Designing a minibinder against a DUF302 protein

Our target is a DUF302 domain-containing protein from Pasteurellaceae, or possibly one domain of it. The site is a largely polar surface of helices, strands and loops, with several acidic side chains.

Here is the target: MTFRKTLGLLAAMLPALSQAELADNGLLTVTSRYDAPETVQRIEQAVTDKGMTVFGIIDHQKAAQENELTMPAATVILFGNPKAGTPIMLASPTMALDLPLKALIWEDQQGTVFVSLNKAAFLGQRHGVAQDIVRKLAGAETLIPNAVK

And here is the starting binder, 94 residues long: QLRFNSPENWPGLTPSERRRFEYYSERYNGLGAVEKRLAAKMRAILAAGDGSPEALARFLRLLRRYLDAREQMAQTGRRFLRLRAEAEARLAAQ

Predicted structure:
Amino acid sequence: MTFRKTLGLLAAMLPALSQAELADNGLLTVTSRYDAPETVQRIEQAVTDKGMTVFGIIDHQKAAQENELTMPAATVILFGNPKAGTPIMLASPTMALDLPLKALIWEDQQGTVFVSLNKAAFLGQRHGVAQDIVRKLAGAETLIPNAVK
Amino acid sequence: QLRFNSPENWPGLTPSERRRFEYYSERYNGLGAVEKRLAAKMRAILAAGDGSPEALARFLRLLRRYLDAREQMAQTGRRFLRLRAEAEARLAAQ
Repeated sequence: MTFRKTLGLLAAMLPALSQAELADNGLLTVTSRYDAPETVQRIEQAVTDKGMTVFGIIDHQKAAQENELTMPAATVILFGNPKAGTPIMLASPTMALDLPLKALIWEDQQGTVFVSLNKAAFLGQRHGVAQDIVRKLAGAETLIPNAVK
Repeated sequence: QLRFNSPENWPGLTPSERRRFEYYSERYNGLGAVEKRLAAKMRAILAAGDGSPEALARFLRLLRRYLDAREQMAQTGRRFLRLRAEAEARLAAQ
């Protein structure tokens, strides 16, 4: 009664932590209450209001249509601050593959709009950059969700 | 078609409304171009009169893409019309 039931309770508590770690694909994803074009505008405005630069916008759905293909809305906003990003890339040159930061605005089949971005902790682990250094990128993980809630 | 091509004729639209009308109009027109090009490729297969299993397989792949484009056009059109109704209601309340 005692030992086996205790292990069962501990195992039940552990799956919640294990699910979070096992589901770590490095992405933070939130639901937007706005449609795709308004979500893009809100994110552009939020990042520029914080003094960051929008380096580009990749509209995958438009590109697909130009090539006789169809897909749901999927738009990537490339944004950042070279003053913050350059020291990080000097610490690990492969970081340049994942910088500037990106926000992906995308729709599911029901028309629900989501926003996804790389977590700074994941990027640090991927490129061997100390967590306190990549934490300087983590502000987007508050800024972006707040712009679309 | 004229409904998607004339958002600038609505005086009093907000910048957000104009942006959204332009977006859905562009997407609808782009999907229409996809539909038209796929239909032309399907007609060319029929005109060739090949009859081979390979020609049939190409035709069926194009047909699936054609039907997908039409479904997305309908979805995009419904979003545009919903936005239009919302804008008309807002303007009527002024």

The site includes target residues D35 to E38, Q41, much of the stretch from D59 to A73, and E107. The binder meets it with two helices. All structures and changes in binding here are predicted by computation, and none is measured. Each trial modifies the incumbent, our best design so far, and residues belong to the binder unless I assign them to the target.

1. With E26W, R37K and R65D together, predicted affinity stays near the incumbent's. W26 trades a salt bridge to target K62 for packing against target Q61, K62 and Q65. K37 keeps the salt bridge to target E68, while D65 loses the hydrogen bond to that residue's backbone. Gains and losses may cancel, but we cannot separate them, and we keep the starting design.

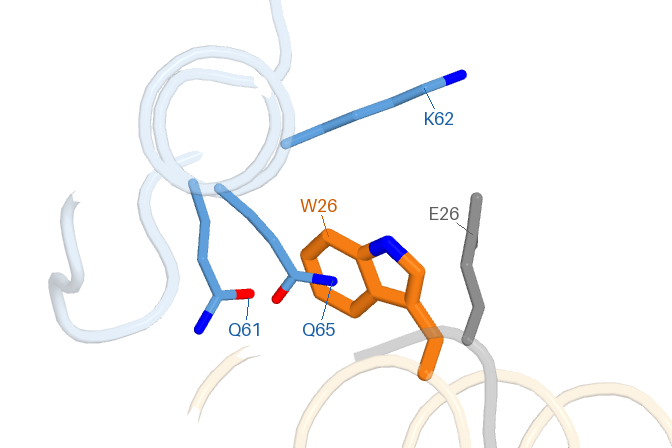
E26W is shown near target Q61, K62 and Q65, with the old side chain gray, the new one orange and target residues blue. Dashes in these pictures mark polar contacts in a single prediction; the text follows the consensus of the predictions, so the two can differ.

2. The R27Y variant is predicted to bind about as well as the incumbent, and is not kept. On the first helix, arginine forms a salt bridge to target D59 and a hydrogen bond to target Q61. Tyrosine instead lies against target Q61 and Q65, with a backbone hydrogen bond to the latter, which plausibly compensates.

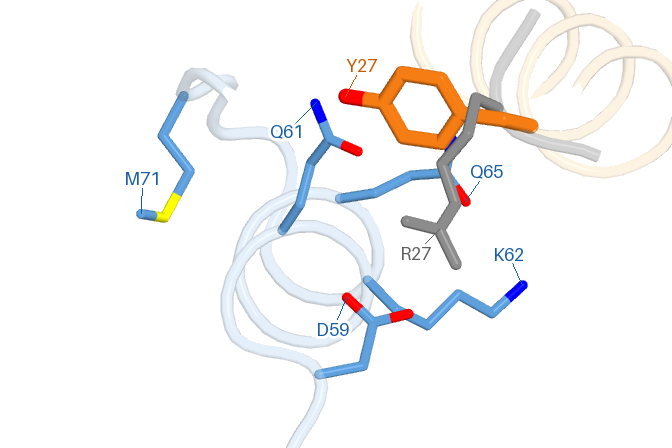
R27Y is shown with target D59, Q61, K62 and Q65.

3. For R19S, R20W and R27M together, computed binding is far lower. These first-helix arginines pair with target E38, D35 and D59, respectively. Removing so much positive charge opposite an acidic surface is a plausible cause, but the variant cannot be placed reliably, and no single substitution can take the blame.

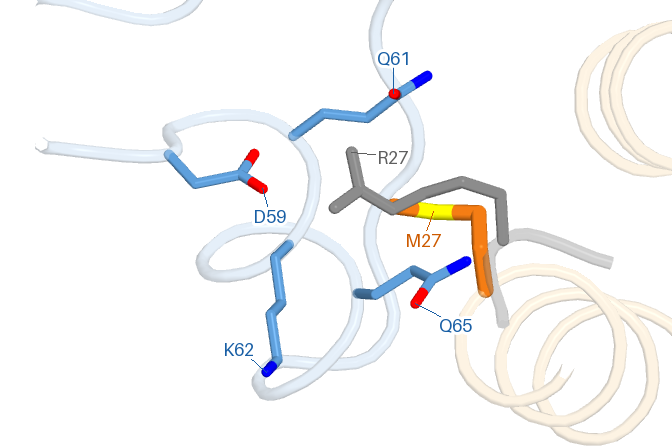
R27M is shown with target D59, Q61, K62 and Q65.

4. Following R20V, predicted affinity falls sharply. Arginine rests against target D35, in a loop, and forms a salt bridge with it. Valine has neither the reach nor the charge for that job. This may explain the loss, though the variant's position on the target is uncertain.

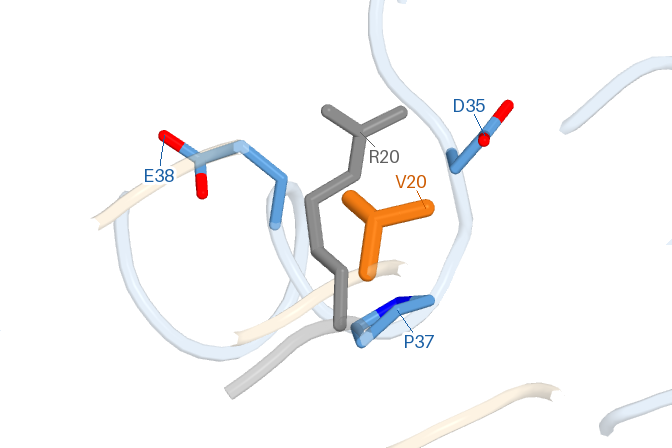
R20V is shown with target D35, P37 and E38.

5. The S16H variant looks like a worse binder than the incumbent in the prediction. Histidine preserves serine's hydrogen bond to target E38 and adds packing there. One helical turn away, however, R19 loses both its salt bridge to target E38 and its contact with target Q41, so the cost may come through a neighbor.

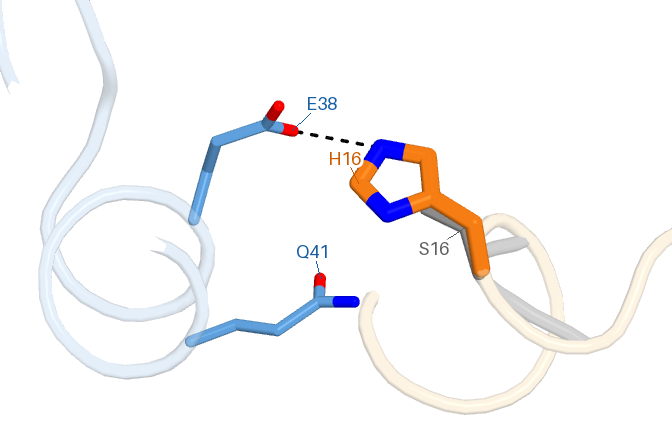
S16H is shown near target E38 and Q41, with the old binder laid onto the new pose.

6. For Y23I, modelled binding is far lower. Tyrosine extends from the first helix to lie against target P37, and aromatic rings often pair well with proline. The shorter, branched isoleucine probably fills that space poorly, although we have no trustworthy arrangement of the new complex to inspect.

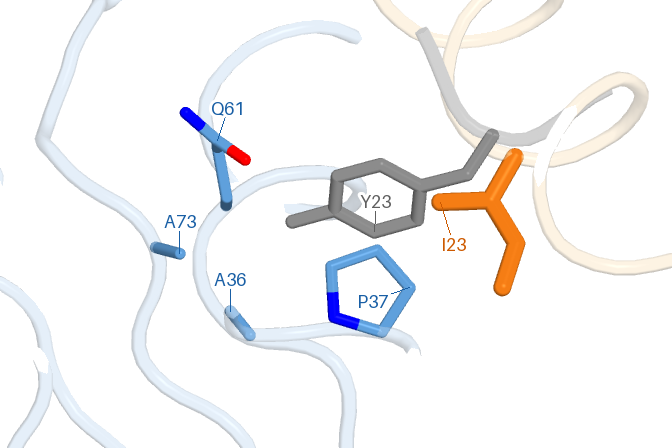
Y23I is shown with target A36, P37, Q61 and A73.

7. Following S16R, predicted affinity is essentially maintained, and the incumbent stays. Arginine replaces the hydrogen bond to target E38 with packing and a salt bridge, while R19 loses its own bridge there. One charge pair seems simply to replace another. R19 also keeps its contact with target Q41, which may distinguish this result from S16H.

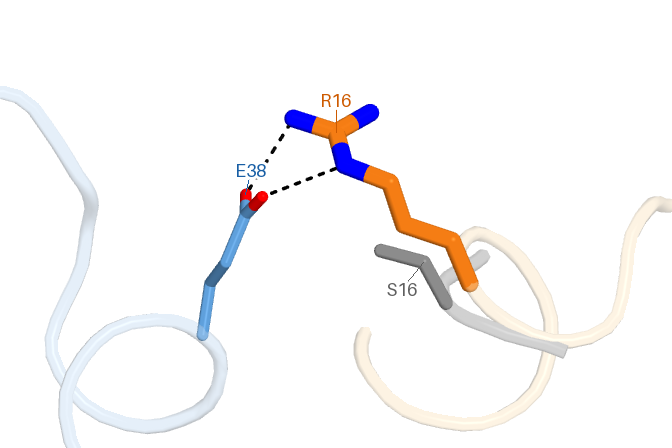
S16R is shown with target E38.

8. The R37D variant is predicted to be a much worse binder. On the first helix, arginine forms a salt bridge to target E68 and a hydrogen bond to the backbone of target Q65. Aspartate loses both and puts a negative charge beside that glutamate, likely turning attraction into repulsion.

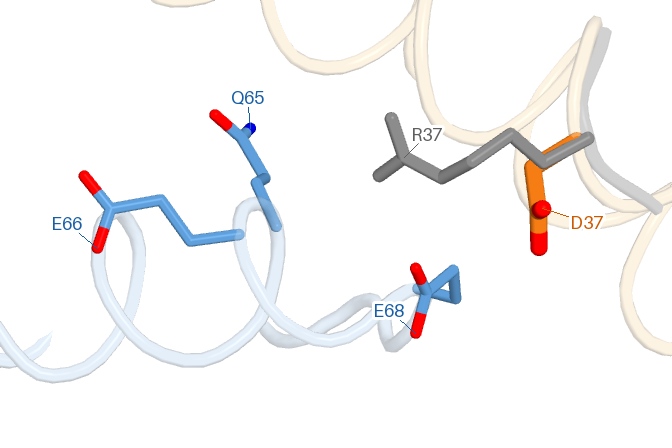
R37D is shown with target Q65, E66 and E68.

9. For R65S, computed binding is lower. Arginine reaches from the second helix to hydrogen-bond with the backbone of target E68, whereas serine makes no lasting contact. Reaching this loop seems useful. Aspartate also loses contact in trial 1, where the accompanying substitutions may mask the cost.

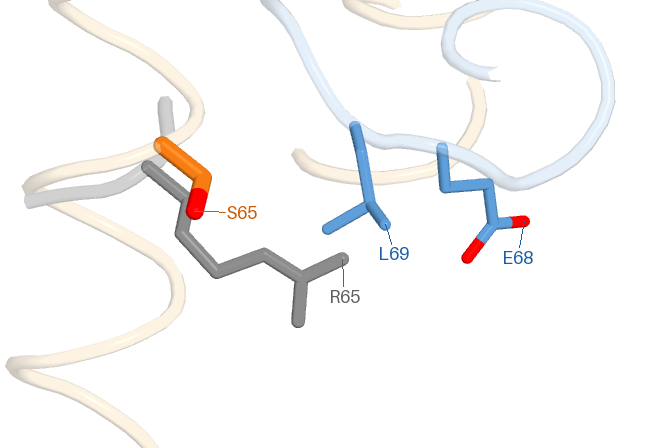
R65S is shown with target E68 and L69.

10. Following R79H, predicted affinity decreases. The salt bridge from the second helix to target E107, on a strand, becomes a hydrogen bond. Histidine is shorter and mostly neutral, so it is probably a poorer partner for glutamate, and new packing by R20 and Q72 apparently does not make up the difference.

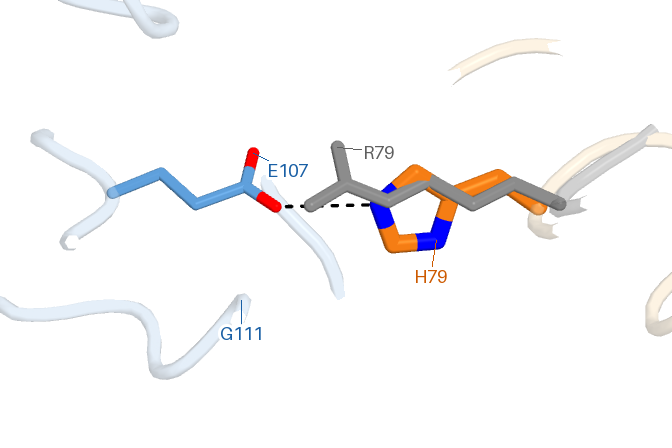
R79H is shown with target E107 and G111.

11. The Q72S variant looks neither better nor worse in predicted binding, so we set it aside. Glutamine, on the second helix, hydrogen-bonds to target T70, which serine only grazes. Either that bond contributes little, or new contacts elsewhere, including D68 against target T70, offset its loss.

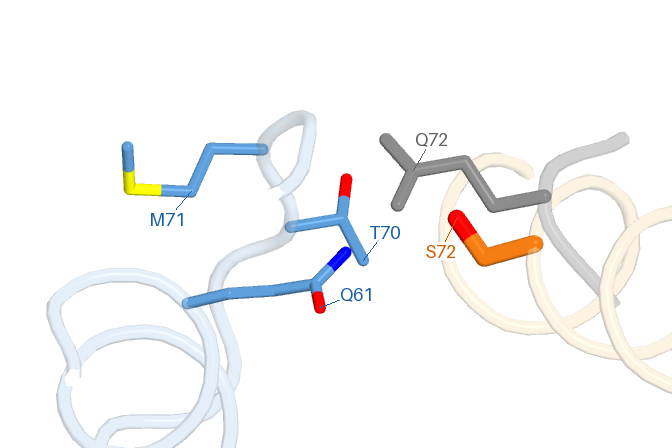
Q72S is shown with target Q61, T70 and M71.

12. For Q72Y, predicted binding is higher, and this variant becomes the incumbent. Tyrosine gives up the same hydrogen bond, but lies across target T70, M71 and P72. Taken with serine's result, this suggests that covering the loop's nonpolar atoms with a broad ring is worth more than the original polar contact.

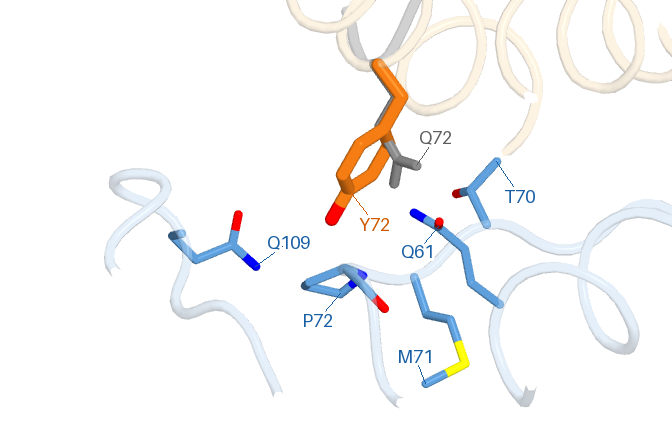
Q72Y is shown with target T70, M71 and P72.

13. Following R19L, computed affinity increases over the incumbent's, and we carry it forward with Q72Y. Leucine still rests against target Q41, but the salt bridge to target E38 disappears, as does the hydrogen bond from S16 to that residue. The contacts alone do not explain the gain. Perhaps leucine provides the useful packing without the cost of immobilizing a flexible, charged side chain.

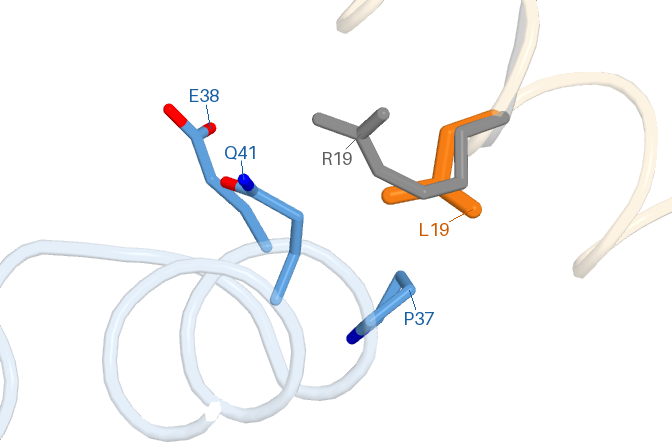
R19L is shown with target P37, E38 and Q41.

14. The variant with L31Y, E35M and R43D is predicted to be a better binder, and all three first-helix substitutions join the incumbent. Tyrosine lies against target Q65, as leucine does, while positions 35 and 43 make no persistent target contact before or after. Elsewhere, R27 gains packing against target K62 and a backbone hydrogen bond to target Q65, and D68 meets target T70. The interface may settle more snugly, but we cannot credit any one substitution.

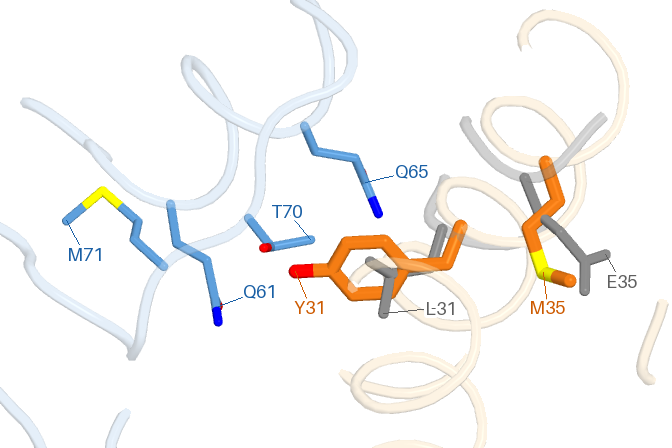
L31Y and E35M are shown with target Q61, Q65, T70 and M71.

15. For Y23V, modelled binding is lower. In the incumbent, tyrosine both touches target P37 and hydrogen-bonds to target Q61. Valine keeps only the proline contact. Together with the isoleucine result, this suggests that a branched hydrocarbon cannot replace the long ring and its hydroxyl.

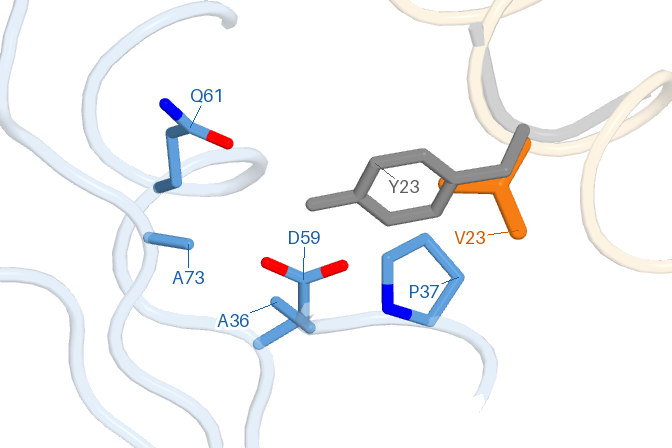
Y23V is shown with target P37, D59 and Q61.

16. Following L38M, predicted affinity decreases. Both side chains reach from the first helix to rest against target E68, and Y31 even gains contact with target T70. The contacts therefore offer no clear explanation, although methionine's greater flexibility could make it costlier to hold in place.

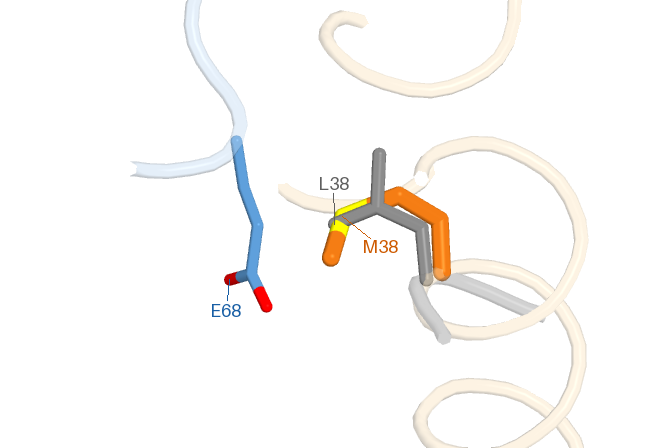
L38M is shown with target E68.

17. The V34L variant is expected to bind less well than the incumbent. Valine, on the first helix, touches both target Q65 and E68, where a target helix gives way to a loop. Leucine is larger, yet keeps only the glutamate contact, suggesting that the compact shape fits this junction better.

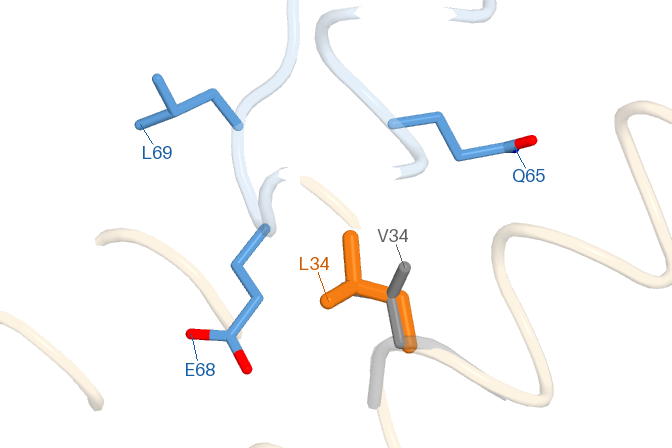
V34L is shown with target Q65, E68 and L69.

18. For R27T, computed binding is far lower. Threonine retains the backbone hydrogen bond to target Q65, but loses the salt bridge to target D59, the hydrogen bond to target Q61 and the packing against target K62. New contacts from Y31 and R37 do not rescue it. Since tyrosine is tolerated here in the starting design, the problem may be lost reach and packing as much as lost charge.

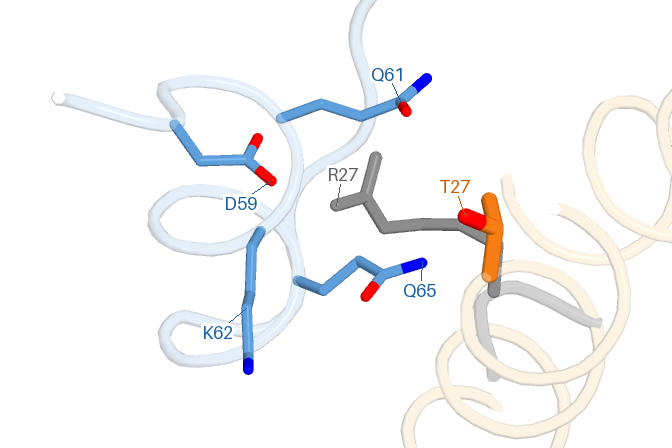
R27T is shown with target D59, Q61, K62 and Q65.

The best design overall comes from trial 14 and carries R19L, L31Y, E35M, R43D and Q72Y. It is predicted to bind far better than the starting design, with a confidently modelled interface.

Here is its sequence: QLRFNSPENWPGLTPSERLRFEYYSERYNGYGAVMKRLAAKMDAILAAGDGSPEALARFLRLLRRYLDAREYMAQTGRRFLRLRAEAEARLAAQ

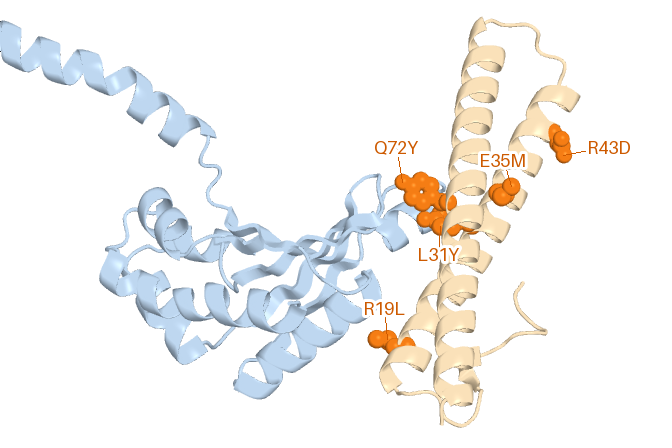
The final complex is shown with the target pale blue, the binder pale orange and the side chains that differ from the start as orange spheres.

So what does this target want from a binder? The predictions favor long, positive side chains facing its acidic residues: R20 at target D35 and E38, R27 at target D59, R37 at target E68, and R79 at target E107. K41 also pairs with target E68, though its contribution is untested. Some salt bridges appear dispensable, since position 19 does better with leucine against target Q41, and position 27 tolerates tyrosine in the starting design.

Among these charges, the predictions favor well-fitted packing: tyrosine at 23 against target P37, tyrosine at 72 across target T70 and M71, compact valine at 34, leucine at 38, and arginine at 65 reaching the loop around target L69. Tyrosine at 31 has support only alongside its two companion substitutions. The predictions argue against putting negative charge at 37, shortening 20, 27 or 65 to small side chains, replacing the ring at 23 with a branched hydrocarbon, or using histidine at 16 or 79.